Sequence edits in a nanobody against a PTS system fructose IIA component

The target is the PTS system fructose IIA component from Erysipelotrichales.

Target sequence: MIGLVVATHGSLAEAFVDSGRLIVGNIGNVAQLGLFHGDSIEQFEIKIRRAIEQTDEGDGVIVLTDLLGGSPCNVSARAIGSLYKDRKLECFYGINLPIFLEAVTSRSFMDFDQLKEHMEKIFQDTYGVLSSKIRYSACEE

Starting nanobody and first template, numbered sequentially along the chain: DVQLQASGGGSVQAGGSLRLSCVASQNILFILSLGWYRQVPGSQRERVALIFGKHIHYAGSVEGRFTISRDNAKNSIYLQMNNLKPEDSAVYYCRALSDGFYWGQGTQVTVSS

Predicted structure:
Amino acid sequence: MIGLVVATHGSLAEAFVDSGRLIVGNIGNVAQLGLFHGDSIEQFEIKIRRAIEQTDEGDGVIVLTDLLGGSPCNVSARAIGSLYKDRKLECFYGINLPIFLEAVTSRSFMDFDQLKEHMEKIFQDTYGVLSSKIRYSACEE
Amino acid sequence: DVQLQASGGGSVQAGGSLRLSCVASQNILFILSLGWYRQVPGSQRERVALIFGKHIHYAGSVEGRFTISRDNAKNSIYLQMNNLKPEDSAVYYCRALSDGFYWGQGTQVTVSS
Repeated sequence: MIGLVVATHGSLAEAFVDSGRLIVGNIGNVAQLGLFHGDSIEQFEIKIRRAIEQTDEGDGVIVLTDLLGGSPCNVSARAIGSLYKDRKLECFYGINLPIFLEAVTSRSFMDFDQLKEHMEKIFQDTYGVLSSKIRYSACEE
Repeated sequence: DVQLQASGGGSVQAGGSLRLSCVASQNILFILSLGWYRQVPGSQRERVALIFGKHIHYAGSVEGRFTISRDNAKNSIYLQMNNLKPEDSAVYYCRALSDGFYWGQGTQVTVSS
């Protein structure tokens, strides 16, 4: 099974996993890491590297992070750069709950390249403006 | 919650065709993903096909033979199964992912040699 490492500012990683369990039930082989005020960036990079190693069952690991250019994303890039020769690794930034859920529910049915490509293809369909889908007056009924 | 009603199962000779239908109790525009799964007794359910928005994925064992589709006006998804093989015999389930995982009741597909 493809490993997932959620690395974010603060409690966001924990919240993704908590919401995931609420919606889909049991979630295995997912690491969650938050960077908080006062945390060492160097120690956070070590934690990401260890999470990649621990979640890699031989099928690859996808790192899921928040802000492009933020410390979780930047140290994830460094950790991947140090480990990629021996592993299938990729990082998605700016994640949302739909893309997290899709990764969790599809990784048992796709190999690494299939899942990476699938996630890339669907990502722009995971957000939008609600008025493009419904009329607010119809919802009040 | 989402209620799902699956139908269209039956018996067919190898090489034949069947079409499964699944009707959702809610507007399928608000369902994150929809899919068909199958199960042989004593095995785990396996995913056969998935729809996420306009994107479709098939299991390798059925690609080229099965087609998943949807009709938003009827809140329905379909599985067109062509060139059926005895290995396709299973109970087929539809599934919705929205604010939870929701399963339809199974419909039996039996393919005889």

All structures and outcomes are computational predictions, not measurements.

With Leu32 to Phe in CDR1 and His55 to Asp in CDR2, the binder is predicted to underperform the template by far. No reliable complex emerges. In the template, Leu32 rests on target Pro98 and Leu101, while His55 hydrogen-bonds to target Asp125 and the Lys121 backbone. Aspartate may be repelled by Asp125, though either edit could be responsible.

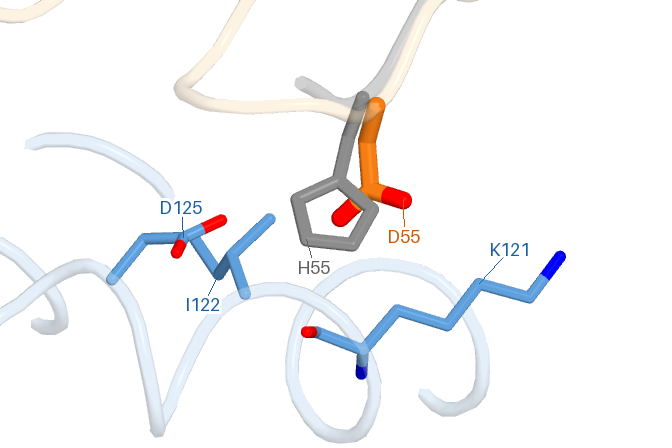
His55 to Asp near target Lys121, Ile122 and Asp125, with the old side chain gray, the new one orange and target residues blue. Only one of the repeated predictions is pictured each time, with dashes for its possible hydrogen bonds; the text follows the consensus of the predictions, so the two can differ.

The next design combines Leu97 to Ala and Phe101 to Glu in CDR3, and is predicted to bind much more weakly, with no dependable placement. Both original residues lie against target Thr105, and Phe101 also covers target Val24. Shrinking one and charging the other probably strips nonpolar cover from this helical surface.

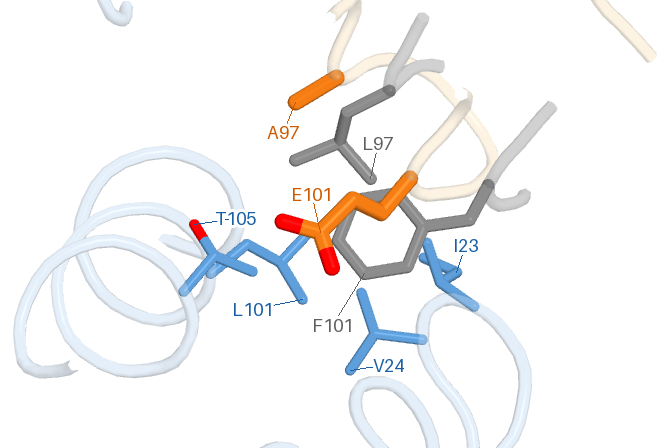
Phe101 to Glu and Leu97 to Ala near target Ile23, Val24, Leu101 and Thr105.

With Ser33 to Thr in CDR1 and Phe101 to Leu, the modelled interaction benefits, and this design becomes the template. Thr33 hydrogen-bonds to target Glu102, which serine only grazed. Binder Leu101 trades the ring's packing for a backbone hydrogen bond with target Ile23, and binder Leu50 settles against target His118. The smaller leucine may let the backbones approach, but the edits are not tested separately.

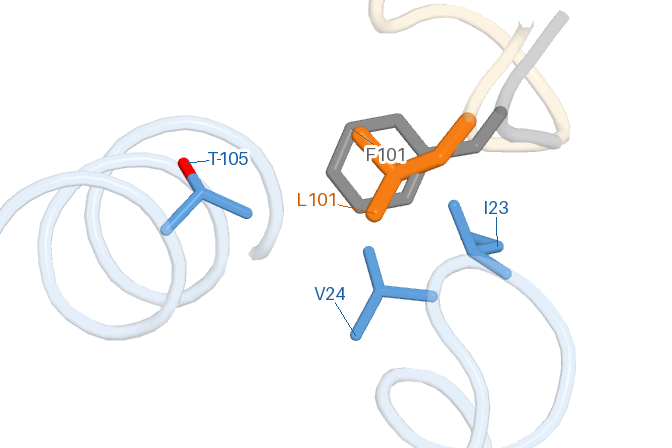
Phe101 to Leu near target Ile23, Val24 and Thr105.

Given Thr33 to Ser and Phe52 to Tyr in CDR2, the design is expected to roughly equal the template, which is retained. The hydrogen bond to target Glu102 disappears, while Tyr52 meets the same target residues as phenylalanine: Glu102, Ile122, Asp125 and Thr126. Neither that bond nor the added hydroxyl appears decisive, unless their effects cancel.

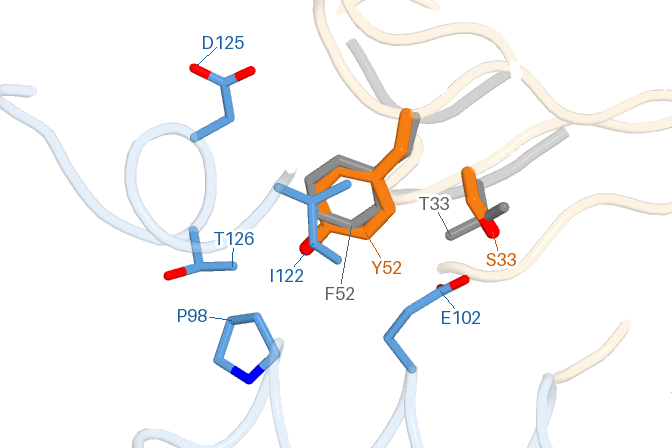
Phe52 to Tyr and Thr33 to Ser near target Pro98, Glu102, Ile122, Asp125 and Thr126.

With Lys54 to Ser in CDR2 and Leu97 to Ala, the binder is predicted to do far worse than the template. Ser54 gains hydrogen bonds to target Asp125, but Ala97 no longer reaches target Thr105, and binder Leu32, Thr33 and Leu50 lose contacts. The new polar bonds seem unable to offset the lost packing.

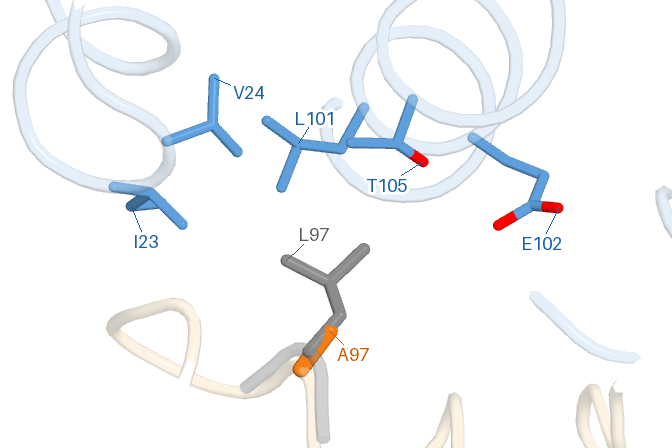
Leu97 to Ala near target Ile23, Val24, Leu101, Glu102 and Thr105.

A design carrying Leu29 to Trp in CDR1 and His55 to Asp is predicted to bind much more weakly and finds no credible pose. Leu29 only brushed target Lys133. A second setback with Asp55 fits charge repulsion from target Asp125, although the bulky tryptophan may contribute.

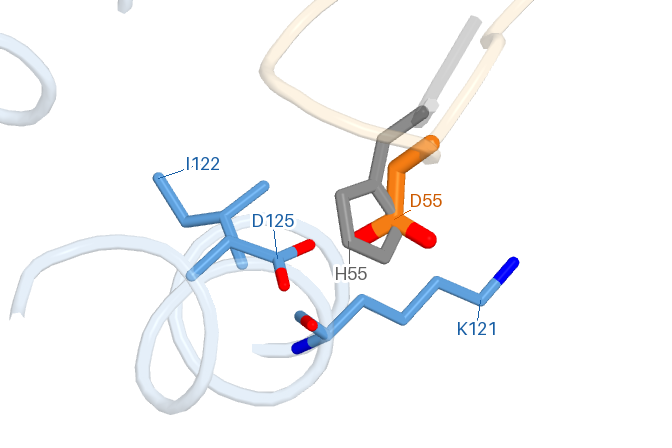
His55 to Asp near target Lys121, Ile122 and Asp125.

With Asp99 to Met and Leu101 to Phe in CDR3, the modelled interaction suffers heavily, and the binder cannot be placed with confidence. Asp99 barely met target Ile23, to which binder Leu101 was backbone-bonded. The starting design accommodated Phe101, so the ring alone is an unlikely explanation, and Asp99 may help shape the loop.

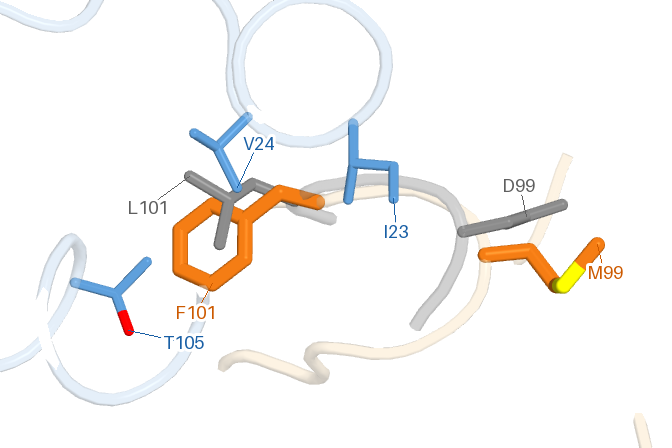
Leu101 to Phe and Asp99 to Met, laid onto the earlier design's pose, near target Ile23, Val24 and Thr105.

Given Ile31 to Phe, Gly53 to Leu, His57 to Asn and Ser98 to Ala, spread over all three CDRs, the design is expected to surpass the template and replaces it. Leu53 packs against target Asp125, where glycine offered no side chain. Asn57 draws back from target Met110, and framework Arg47 leaves target Ser106 to lie against Met110 and hydrogen-bond to the Phe109 backbone. Phe31 and Ala98 make little or no contact, and the gain belongs to the edits as a set.

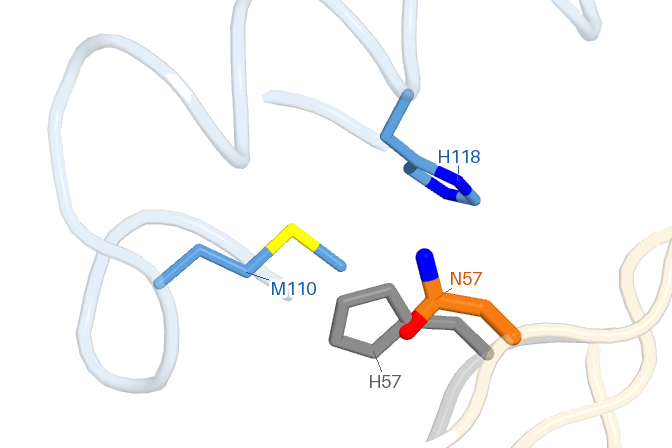
His57 to Asn near target Met110 and His118.

With Thr33 to Ser and Leu53 to Val, the binder is predicted to outperform the template and takes its place. Val53 keeps the packing against target Asp125, while Ser33 gives up the hydrogen bond to target Glu102, which again looks dispensable. The contacts do not explain the gain, though branched valine may steady CDR2.

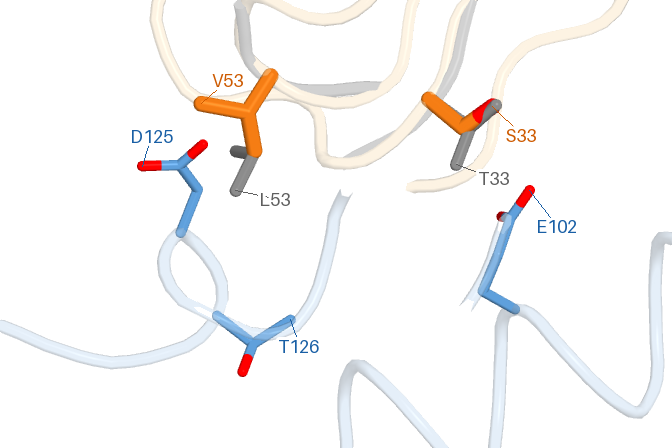
Leu53 to Val and Thr33 to Ser near target Glu102, Asp125 and Thr126.

Pairing Leu32 to Lys with Ser33 to Gly gives a design predicted to bind far more weakly, with no trustworthy pose. Leu32 sat on target Pro98, a nonpolar partner ill suited to a charge. Glycine removes little contact but may loosen CDR1.

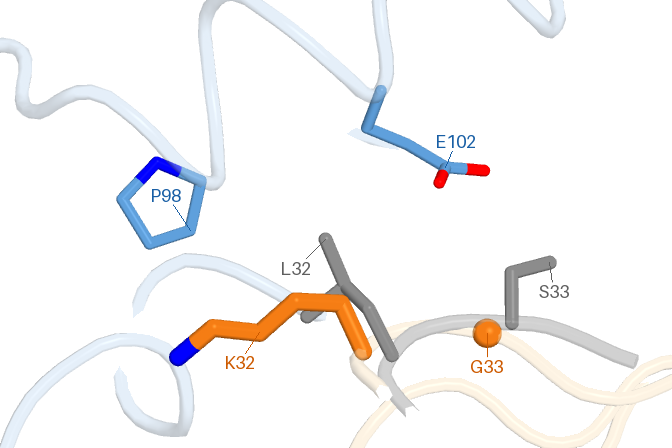
Leu32 to Lys and Ser33 to Gly near target Pro98 and Glu102.

With Leu50 to Ile, Val53 to Leu, Leu97 to Trp and Gly100 to Asp, the modelled interaction suffers greatly. Trp97 adds packing on target Glu102 and a hydrogen bond to Thr105, and Leu53 extends to target Thr126; Ile50 and Asp100 stay marginal. However, binder Phe30 loses target Lys133 and binder Leu32 loses Pro98, suggesting that added bulk displaces CDR1.

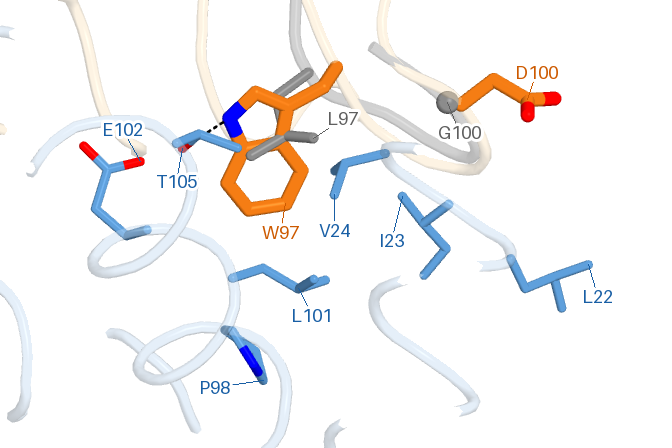
Leu97 to Trp and Gly100 to Asp near target Leu22, Ile23, Val24, Pro98, Leu101, Glu102 and Thr105.

Given Leu50 to Ile, His55 to Tyr, Leu97 to Tyr and Leu101 to Val, the design is expected to fall far short of the template. Tyr55 loses histidine's hydrogen bonds to target Lys121 and Asp125. Val101 keeps target Val24 but loses Thr105 and the backbone bond to Ile23. New hydrogen bonds from Tyr97 to target Glu102 and from binder Asn57 to target His118 apparently cannot compensate.

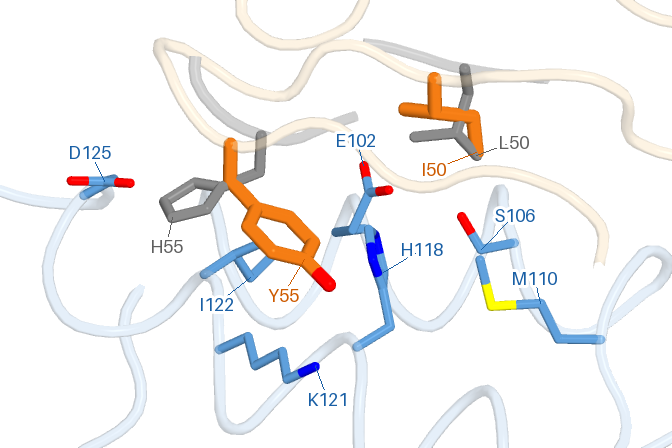
His55 to Tyr and Leu50 to Ile near target Glu102, Ser106, Met110, His118, Lys121, Ile122 and Asp125.

With Leu32 to Thr, Ser33 to Trp, Lys54 to His and Asn57 to Gly, the binder is predicted to underperform severely, and its placement is uncertain. The edits remove the leucine covering target Pro98 and the lysine that, in this template, forms a salt bridge with target Asp125. Tryptophan may also crowd target Glu102. These causes cannot be separated.

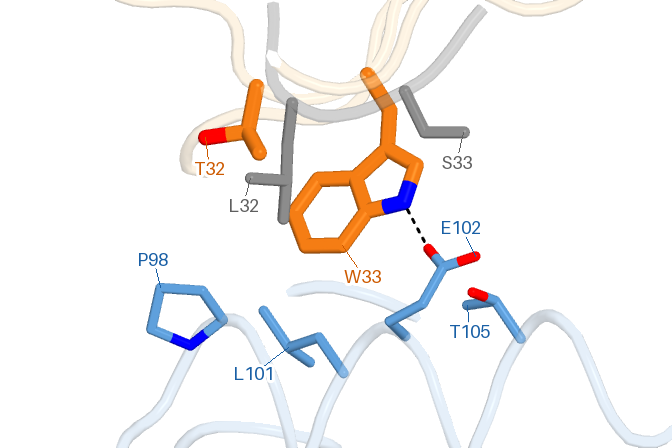
Ser33 to Trp and Leu32 to Thr near target Pro98, Leu101, Glu102 and Thr105.

A design with Phe52 to Tyr, Val53 to Gly, Asn57 to Val and Leu101 to Glu is predicted to bind much more weakly. Tyr52 and Val57 leave their contacts unchanged, but Gly53 barely reaches target Asp125. Glu101 keeps the backbone bond to target Ile23 while losing Val24 and Thr105, so that bond alone seems insufficient.

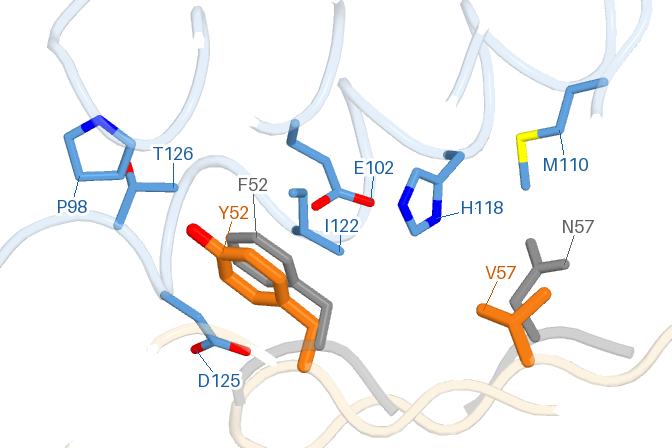
Phe52 to Tyr and Asn57 to Val near target Pro98, Glu102, Met110, His118, Ile122, Asp125 and Thr126.

With Phe52 to Leu and Lys54 to His, the modelled interaction suffers markedly. Leu52 retains target Glu102 but loses Ile122 and Thr126, which either aromatic ring spans. His54 still lies against target Asp125 but forms no salt bridge, as expected of a mostly neutral side chain.

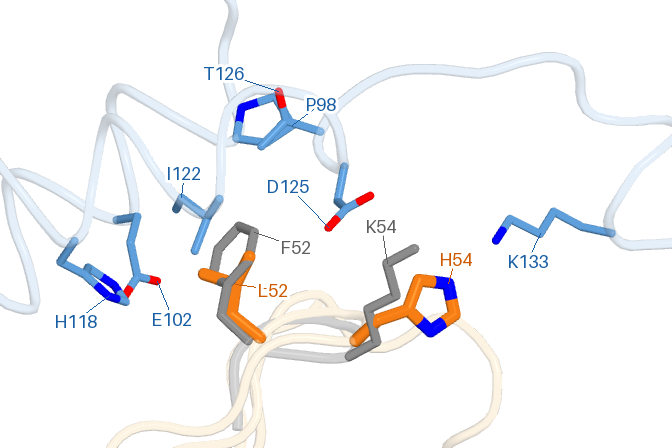
Phe52 to Leu and Lys54 to His near target Pro98, Glu102, His118, Ile122, Asp125, Thr126 and Lys133.

Given His55 to Gln and Leu101 to Arg, the design is expected to fall far below the template. Gln55 keeps only target Ile122, losing the hydrogen bonds to Lys121 and Asp125. Arg101 adds a hydrogen bond to the target Val24 backbone but leaves Thr105, apparently a poor exchange for leucine's nonpolar fit.

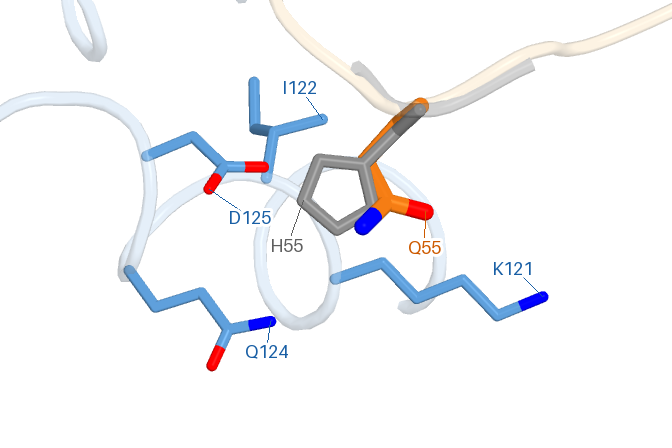
His55 to Gln near target Lys121, Ile122, Gln124 and Asp125.

With His55 to Asn and Asn57 to Ala, the binder is predicted to do much worse than the template. Asn55 likewise keeps only target Ile122, and Ala57 loses faint contacts with target Met110 and His118. Since position 57 contributed little directly, the missing histidine is the likelier cause; neither amide reproduces the ring's hydrogen bonds.

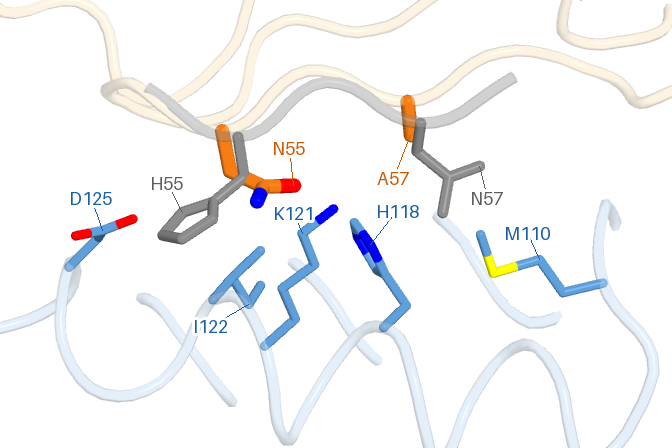
His55 to Asn and Asn57 to Ala near target Met110, His118, Lys121, Ile122 and Asp125.

The best design overall is the template produced by Thr33 to Ser and Leu53 to Val. It differs from the start by Ile31 to Phe, Gly53 to Val, His57 to Asn, Ser98 to Ala and Phe101 to Leu. Its interface is modelled confidently, and it is predicted to bind far better than the start.

Final sequence: DVQLQASGGGSVQAGGSLRLSCVASQNILFFLSLGWYRQVPGSQRERVALIFVKHINYAGSVEGRFTISRDNAKNSIYLQMNNLKPEDSAVYYCRALADGLYWGQGTQVTVSS

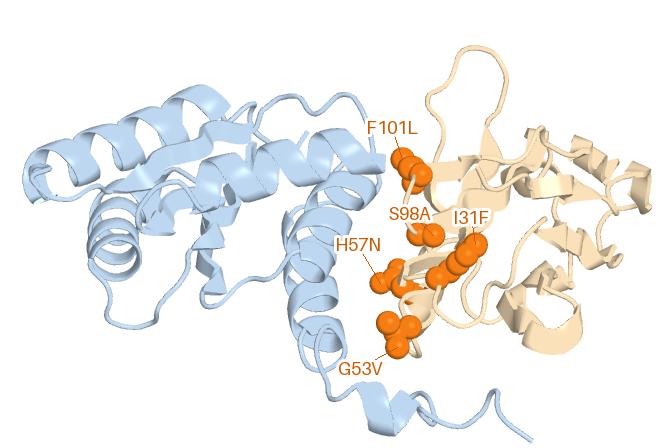
The whole final complex, with the target pale blue, the binder pale orange and side chains that differ from the start as orange spheres.

For this target, the predictions favor a CDR2 built around target Lys121, Ile122, Asp125 and Thr126: an aromatic ring at binder position 52, a compact hydrophobic residue at 53, lysine at 54 and histidine at 55. They also favor leucine at binder positions 32, 97 and 101, covering target Pro98, Leu101, Thr105 and Val24. Binder Phe30 meets target Lys133 and Ile134, and framework Tyr37, Arg45, Arg47 and Trp103 gather around target Phe109, though none of these binder residues was varied.

Although the edits always came in groups, the predictions argue against replacing binder His55, placing charges at 32 or 101, and shrinking or enlarging Leu97. Position 33 appears best kept as serine or threonine. Extra hydrogen bonds do not rescue designs that give up close nonpolar packing.